Editing a nanobody against a nucleotidyl transferase domain

The surface this nanobody covers combines a cluster of aspartates, a hydrophobic patch and the polar face of a helix with its adjoining loop. It belongs to a polymerase nucleotidyl transferase domain-containing protein from the Terrabacteria group.

Target sequence: MDMEKIREIAVPILQRHGVAKAFVFGSYAKGKQGEDSDIDILIEYAPGARKSLLTHAKLINELREALQKDVDVVTEASLSPYFREKVLRERRAIL

Starting nanobody: EVQLVESGGGVVQPGGSLRLSCAASGFTISKFRLYWYRQAAGIERELIASITSKGYAAYVDSVKGRFTISRDNSENTMYLQMNSLRAEDTGLYYCTAERFYVPRGKPERDVYWGQGTLVTVSS

The two are predicted to dock like this:
Amino acid sequence: MDMEKIREIAVPILQRHGVAKAFVFGSYAKGKQGEDSDIDILIEYAPGARKSLLTHAKLINELREALQKDVDVVTEASLSPYFREKVLRERRAIL
Amino acid sequence: EVQLVESGGGVVQPGGSLRLSCAASGFTISKFRLYWYRQAAGIERELIASITSKGYAAYVDSVKGRFTISRDNSENTMYLQMNSLRAEDTGLYYCTAERFYVPRGKPERDVYWGQGTLVTVSS
Repeated sequence: MDMEKIREIAVPILQRHGVAKAFVFGSYAKGKQGEDSDIDILIEYAPGARKSLLTHAKLINELREALQKDVDVVTEASLSPYFREKVLRERRAIL
Repeated sequence: EVQLVESGGGVVQPGGSLRLSCAASGFTISKFRLYWYRQAAGIERELIASITSKGYAAYVDSVKGRFTISRDNSENTMYLQMNSLRAEDTGLYYCTAERFYVPRGKPERDVYWGQGTLVTVSS
């Protein structure tokens, strides 16, 4: 699983969920992923998109099933100050 | 034997605080997403907070700023700090642990639930 494959599979799902921007971060963005690595995705919802904790969970589950890997999806609001700089430094755009 | 056991519930006055614990046994929480749900009488169980394996937290609007979810992997325990409690926070609070993984190319999903701990906010 490489970045191009992640983009191909994930972007249609992200767009259906009202995501305007998306980035991979973590091991996949750094090229240090192993077979069991999860995929970390930072998103920005479009203005007016329906979003709730429940709809966010549904997005995660759709991505997991499509990518056949564990997936974390976070927004900038969910990042603590301790994580924010690292995530923003290492992220790579996919949408 | 896999178990999640909630504790720390009780009776508290409006404006008060409680700290709930969710202790895991039979598995380690380190690779799990953890959730808190609550259920008031006559209402469907609702998801109120989540925390990823890496510590990224999310909340519903009704508890944001008042509740804090946290995890301590070394103690195999998750917490919910509840401040500024209101009458509408009364209910049974459940913890959940969830992991998705694909061993040998076959997707697996582990989901474990606790029994619940009762929180009553009344004057």

All structures and effects on binding here are computed predictions, not laboratory measurements. Numbering runs sequentially along each chain rather than by an antibody scheme.

S53K+E98D yields a binder predicted to grip the target more firmly than the start. In CDR2, Ser53 only grazes target Asp38 and Asp72, whereas the longer, positive lysine forms salt bridges with target Asp38 and Asp70, taking them over from binder Lys54 and Arg33. In CDR3, Asp98 keeps the glutamate's bridge to target Arg64. Neither edit can be credited alone, and both carry forward.

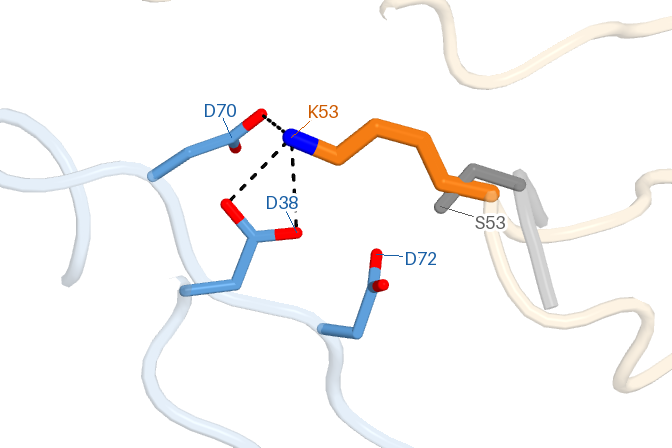
S53K beside target Asp38, Asp70 and Asp72, with the old side chain gray, the new one orange and target residues blue. Dashes in these pictures mark polar contacts in a single prediction; the text goes by what most predictions agree on, which may be fewer bonds.

Were the binder to take on F100L, the expected result would be little change in binding. Phe100 in CDR3 lies against target Arg64, Glu65, Gln68, Lys69 and Asp70. Leucine misses Glu65 and Gln68 but adds a backbone hydrogen bond to Asp70, which may compensate. Phenylalanine stays.

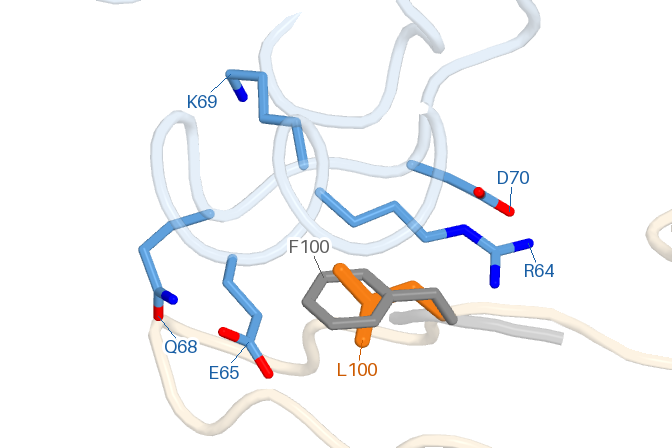
F100L with target Arg64, Glu65, Gln68, Lys69 and Asp70.

In simulations of the complex, the K53N+R109H variant is predicted to bind less favorably than the best design so far. In CDR3, His109 replaces a like-charge encounter with target Arg64 by a hydrogen bond, but neutral Asn53 gives up both salt bridges. The pose also shifts, loosening binder Tyr56 from the hydrophobic patch. Neither edit is kept.

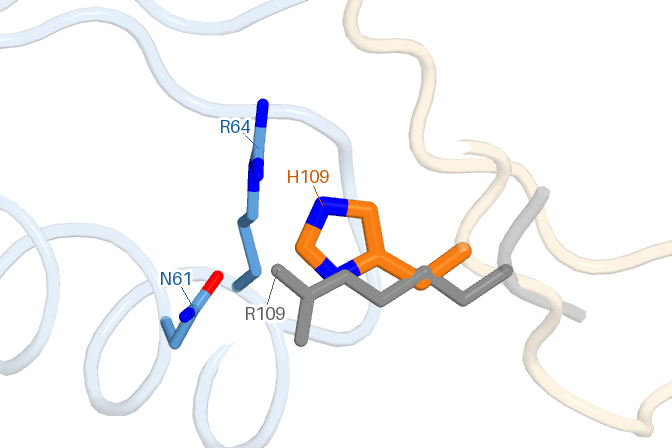
R109H with target Asn61 and Arg64.

Next to the best design so far, the A57H variant is predicted to bind about equally well. Binder Ala57 in CDR2 skims target Ser78, and histidine merely brushes that residue and target Ser80. The ring apparently finds little to hold and is not adopted.

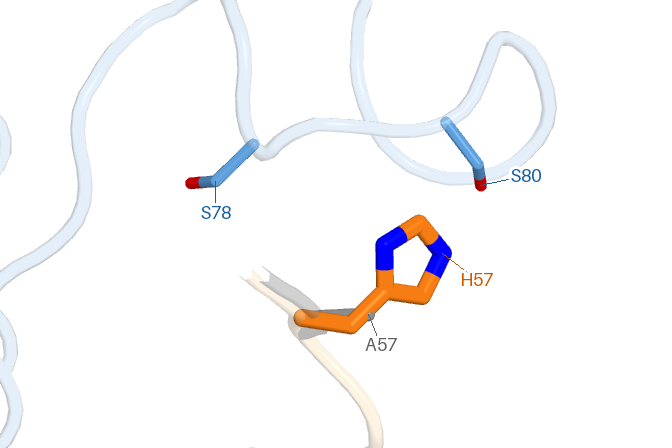
A57H with target Ser78 and Ser80.

Think of K53H+V102Q as a large downgrade to predicted binding. His53 rests against target Asp38 without the lysine's salt bridges, while Gln102 in CDR3 touches target Gln68 as valine does. Histidine is mostly neutral, so lost charge is a plausible cause, though the paired edit prevents certainty. Both are dropped.

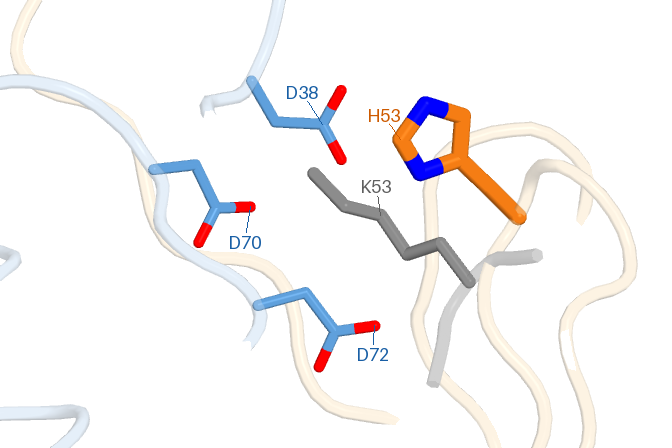
K53H with target Asp38, Asp70 and Asp72.

K54H+F100H yields a binder expected to grip far less firmly than the best design so far. The edits replace the lysine that bridges to target Asp40 and the phenyl ring that covers the end of the target helix. No reliable pose emerges, so the new contacts are unknown and the blame cannot be divided.

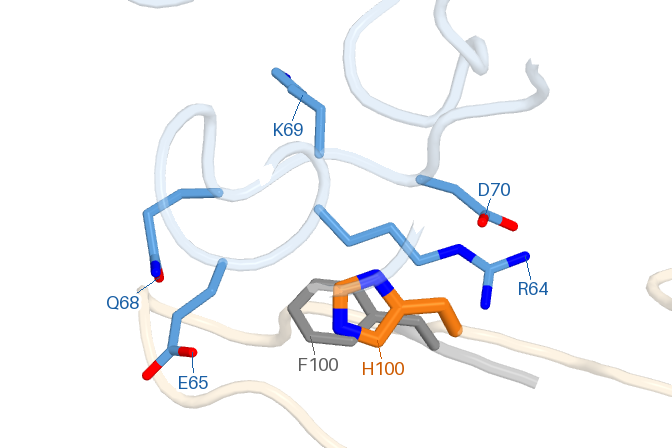
F100H with target Arg64, Glu65, Gln68, Lys69 and Asp70.

Were the binder to take on A57R+E108R, the result would be an improvement in modelled binding. Binder Arg57 only skims target Ser78, as alanine does, and CDR3 position 108 has no lasting target contact before or after. The contacts do not explain the gain. Both edits carry forward.

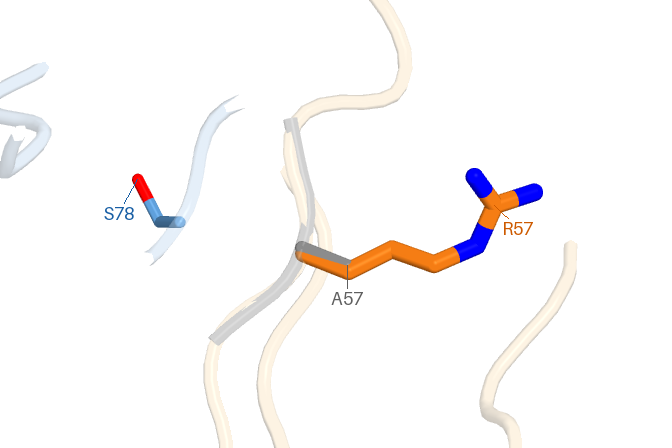
A57R with target Ser78.

In simulations, the Y35I variant is computed to bind less favorably than the best design so far. Tyr35 in CDR1 lightly touches target Ala57, and isoleucine loses that contact. Binder Tyr56 also comes away from target Val74 and Leu79, suggesting that Tyr35 helps seat the wider interface. The tyrosine stays.

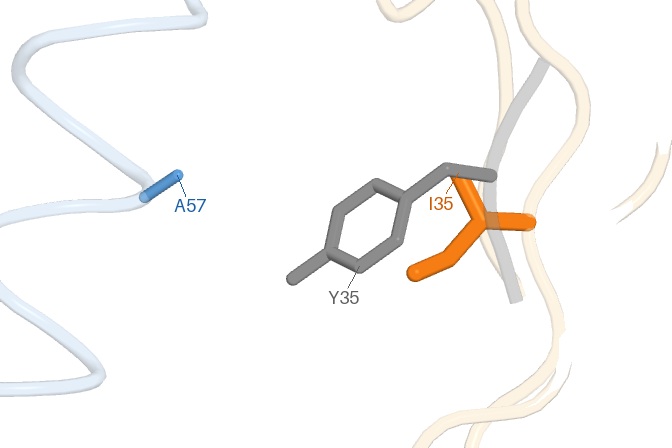
Y35I with target Ala57.

Next to the best design so far, the R33E variant is predicted to bind far worse. Arg33 in CDR1 leans on target Ile60 and forms a salt bridge with target Asp72. Glutamate instead places negative charge beside target Asp70 and Asp72, which probably repel it. Binder Asp98 also loses its bridge to target Arg64.

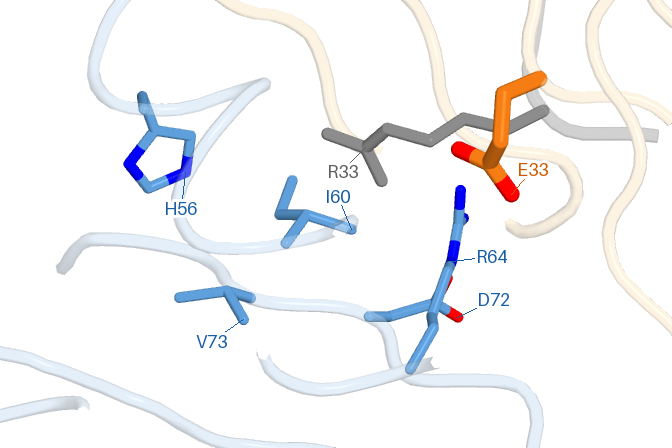
R33E with target Ile60, Arg64 and Asp72.

Think of R57A+R104A as roughly neutral for computed binding. Binder position 57 grazes target Ser78 either way, and CDR3 position 104 makes no stable contact with either side chain. This hints that E108R matters more than A57R in the earlier gain, although no variant isolates it. Both arginines stay.

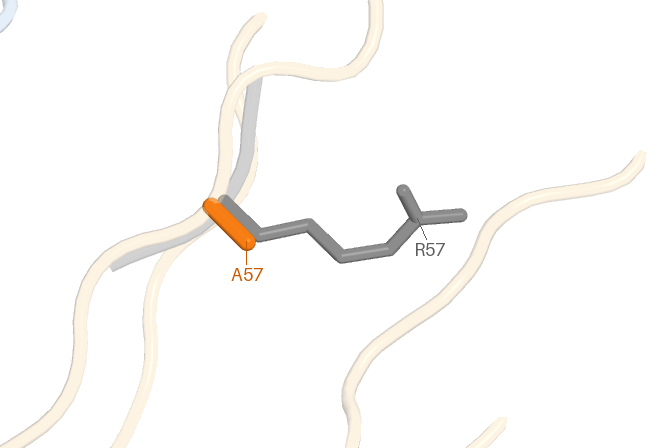
R57A, with no target residue near enough to draw.

F100R yields a binder predicted to grip far less firmly than the best design so far. The complex cannot be placed with confidence. Since leucine is tolerated here, the site may prefer a nonpolar side chain to a positive one close to target Arg64 and Lys69.

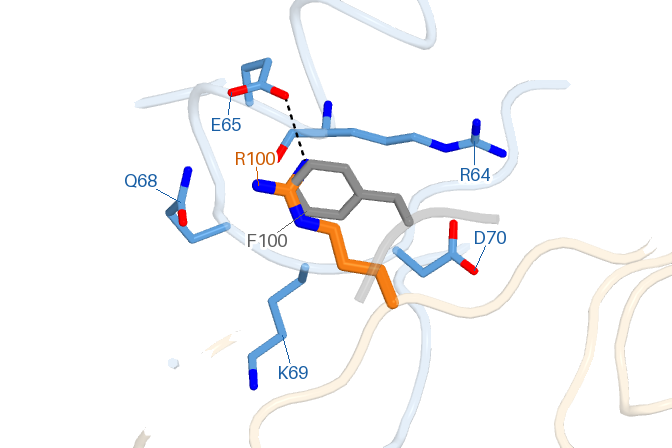
F100R with target Arg64, Glu65, Gln68, Lys69 and Asp70.

Were the binder to take on Y56L+F100I, the expected result would be a large loss of binding. Tyr56 in CDR2 normally nestles among target Phe25, Val74, Leu79 and Phe83, and this variant has no dependable pose. Leucine may fill that patch poorly, or isoleucine, which branches near the backbone, may fit badly at binder position 100.

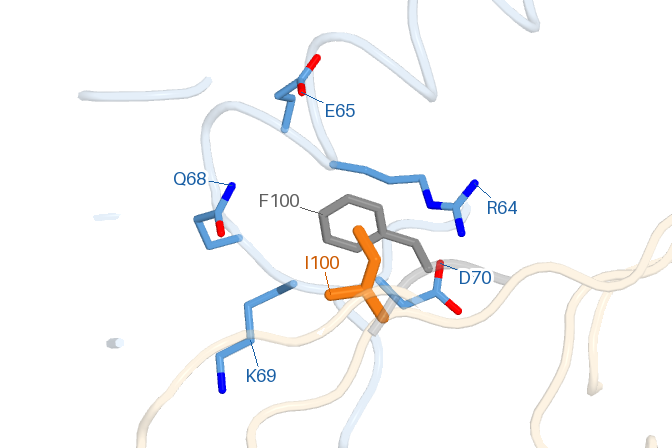
F100I with target Arg64, Glu65, Gln68, Lys69 and Asp70.

In simulations, the L34M+R109L variant is predicted to bind less favorably than the best design so far. CDR1 position 34 has no persistent target contact in either form. Leu109 removes the like charge near target Arg64 but hardly reaches it or target Asn61, and binder Arg33 slips off target Ile60. Relieving an apparent repulsion does not guarantee a gain.

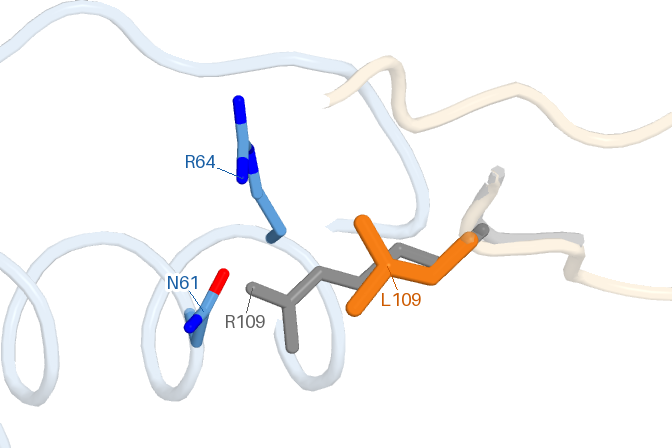
R109L with target Asn61 and Arg64.

Next to the best design so far, the T52R+Y59P variant is modelled as binding far worse. In CDR2, Thr52 sits against target Asp72 and Tyr59 brushes target Leu53. Arg52 instead bridges to target Asp40, while Pro59 meets target Phe83 and makes a backbone hydrogen bond with target Ser80. However, the pose shifts and binder Arg33, Tyr56 and Phe100 each lose some packing, which may outweigh the additions.

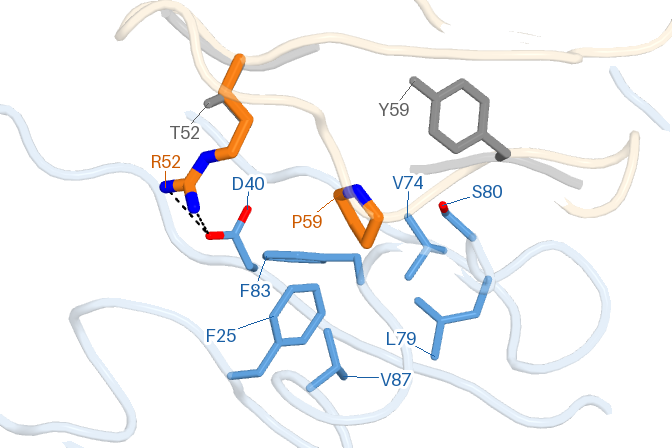
T52R+Y59P with target Asp40, Ser80 and Phe83, the old binder laid onto the new pose.

Think of R33K+V102T as a downgrade to predicted binding. Lys33 bridges to target Asp38, Asp70 and Asp72, but lacks the arginine's contact with target Ile60 and lies near the positive target Arg64. Thr102 scarcely reaches target Gln68. Extra salt bridges seem not to repay the lost packing, though either edit could be responsible.

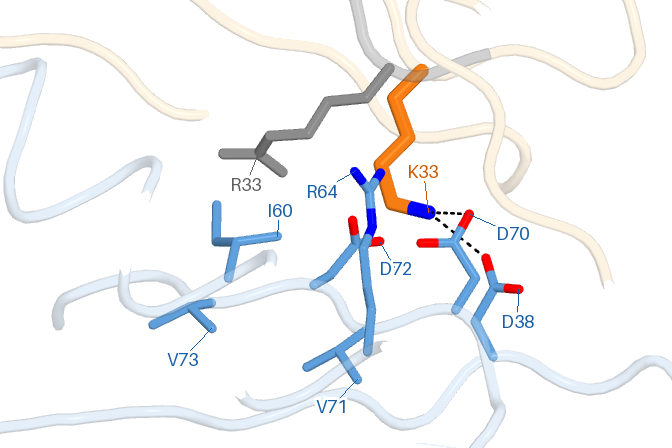
R33K with target Asp38, Ile60, Arg64, Asp70 and Asp72.

T52K yields a binder expected to grip far less firmly than the best design so far. Lysine presses against target Asp72 and Val74 without forming a salt bridge, and binder Arg33 leaves target Ile60. Despite the nearby acid, there is probably too little room for a long side chain.

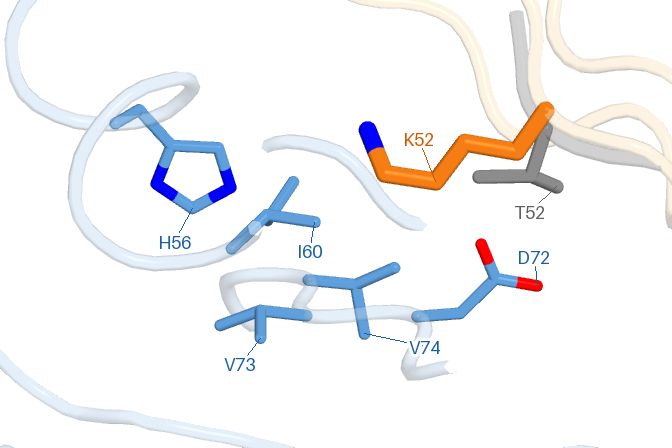
T52K with target Ile60, Asp72 and Val74.

Were the binder to take on R33F, the result would be a large loss of predicted binding. No trustworthy pose is found. Phenylalanine could in principle touch target Ile60, but it cannot replace the salt bridge to target Asp72, a likely reason for the loss.

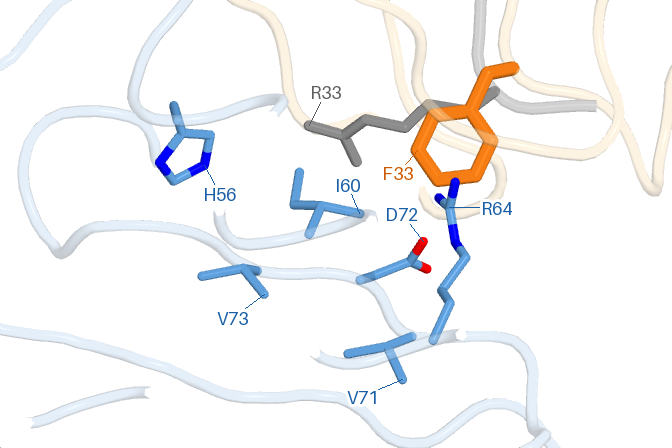
R33F with target Ile60, Arg64 and Asp72.

In simulations, the T52S variant is computed to bind more favorably than the best design so far. Where threonine simply rests against target Asp72, serine forms a hydrogen bond with it, and binder framework Leu47 gains contact with target Leu54. Removing the methyl group may let the hydroxyl orient better. The edit is kept.

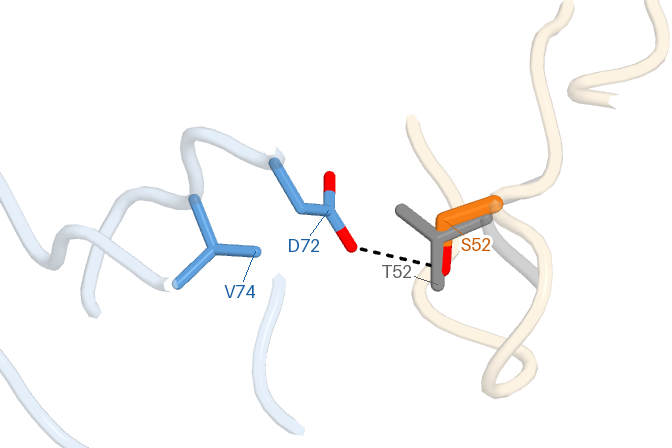
T52S with target Asp72 and Val74.

The best design overall carries T52S+S53K+A57R+E98D+E108R. It is predicted to bind far better than the start, with a confidently modelled interface.

Final sequence: EVQLVESGGGVVQPGGSLRLSCAASGFTISKFRLYWYRQAAGIERELIASISKKGYRAYVDSVKGRFTISRDNSENTMYLQMNSLRAEDTGLYYCTADRFYVPRGKPRRDVYWGQGTLVTVSS

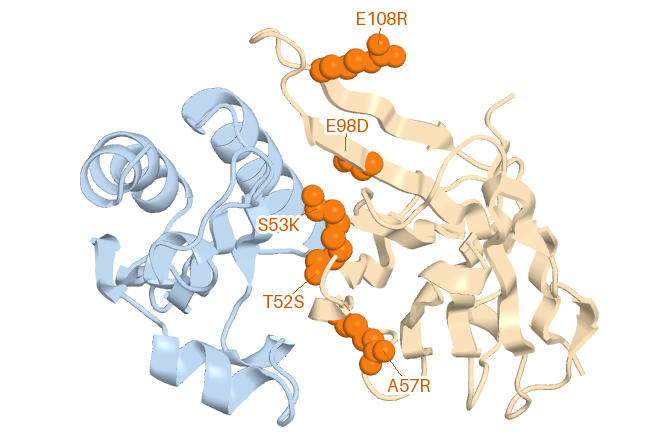
The whole final complex, with the target pale blue, the binder pale orange and side chains that differ from the start as orange spheres.

The predictions favor a binder that meets the target's aspartates with well-placed positive charges: Arg33 for target Asp72 and nearby Ile60, Lys53 for target Asp38 and Asp70, and Lys54 for target Asp40. Among them, binder position 52 does best with a small hydrogen-bonding serine. Binder Asp98 supplies a negative partner for target Arg64.

For packing, they favor binder Tyr56 in the hydrophobic patch, Tyr35 against target Ala57, and phenylalanine or leucine at position 100, with framework Leu47 and Val60 covering target Leu53. Binder position 57 is permissive. They disfavor an acidic or aromatic residue at binder position 33, long side chains at 52, arginine at 100 and, less certainly, removal of either lysine at 53 or 54.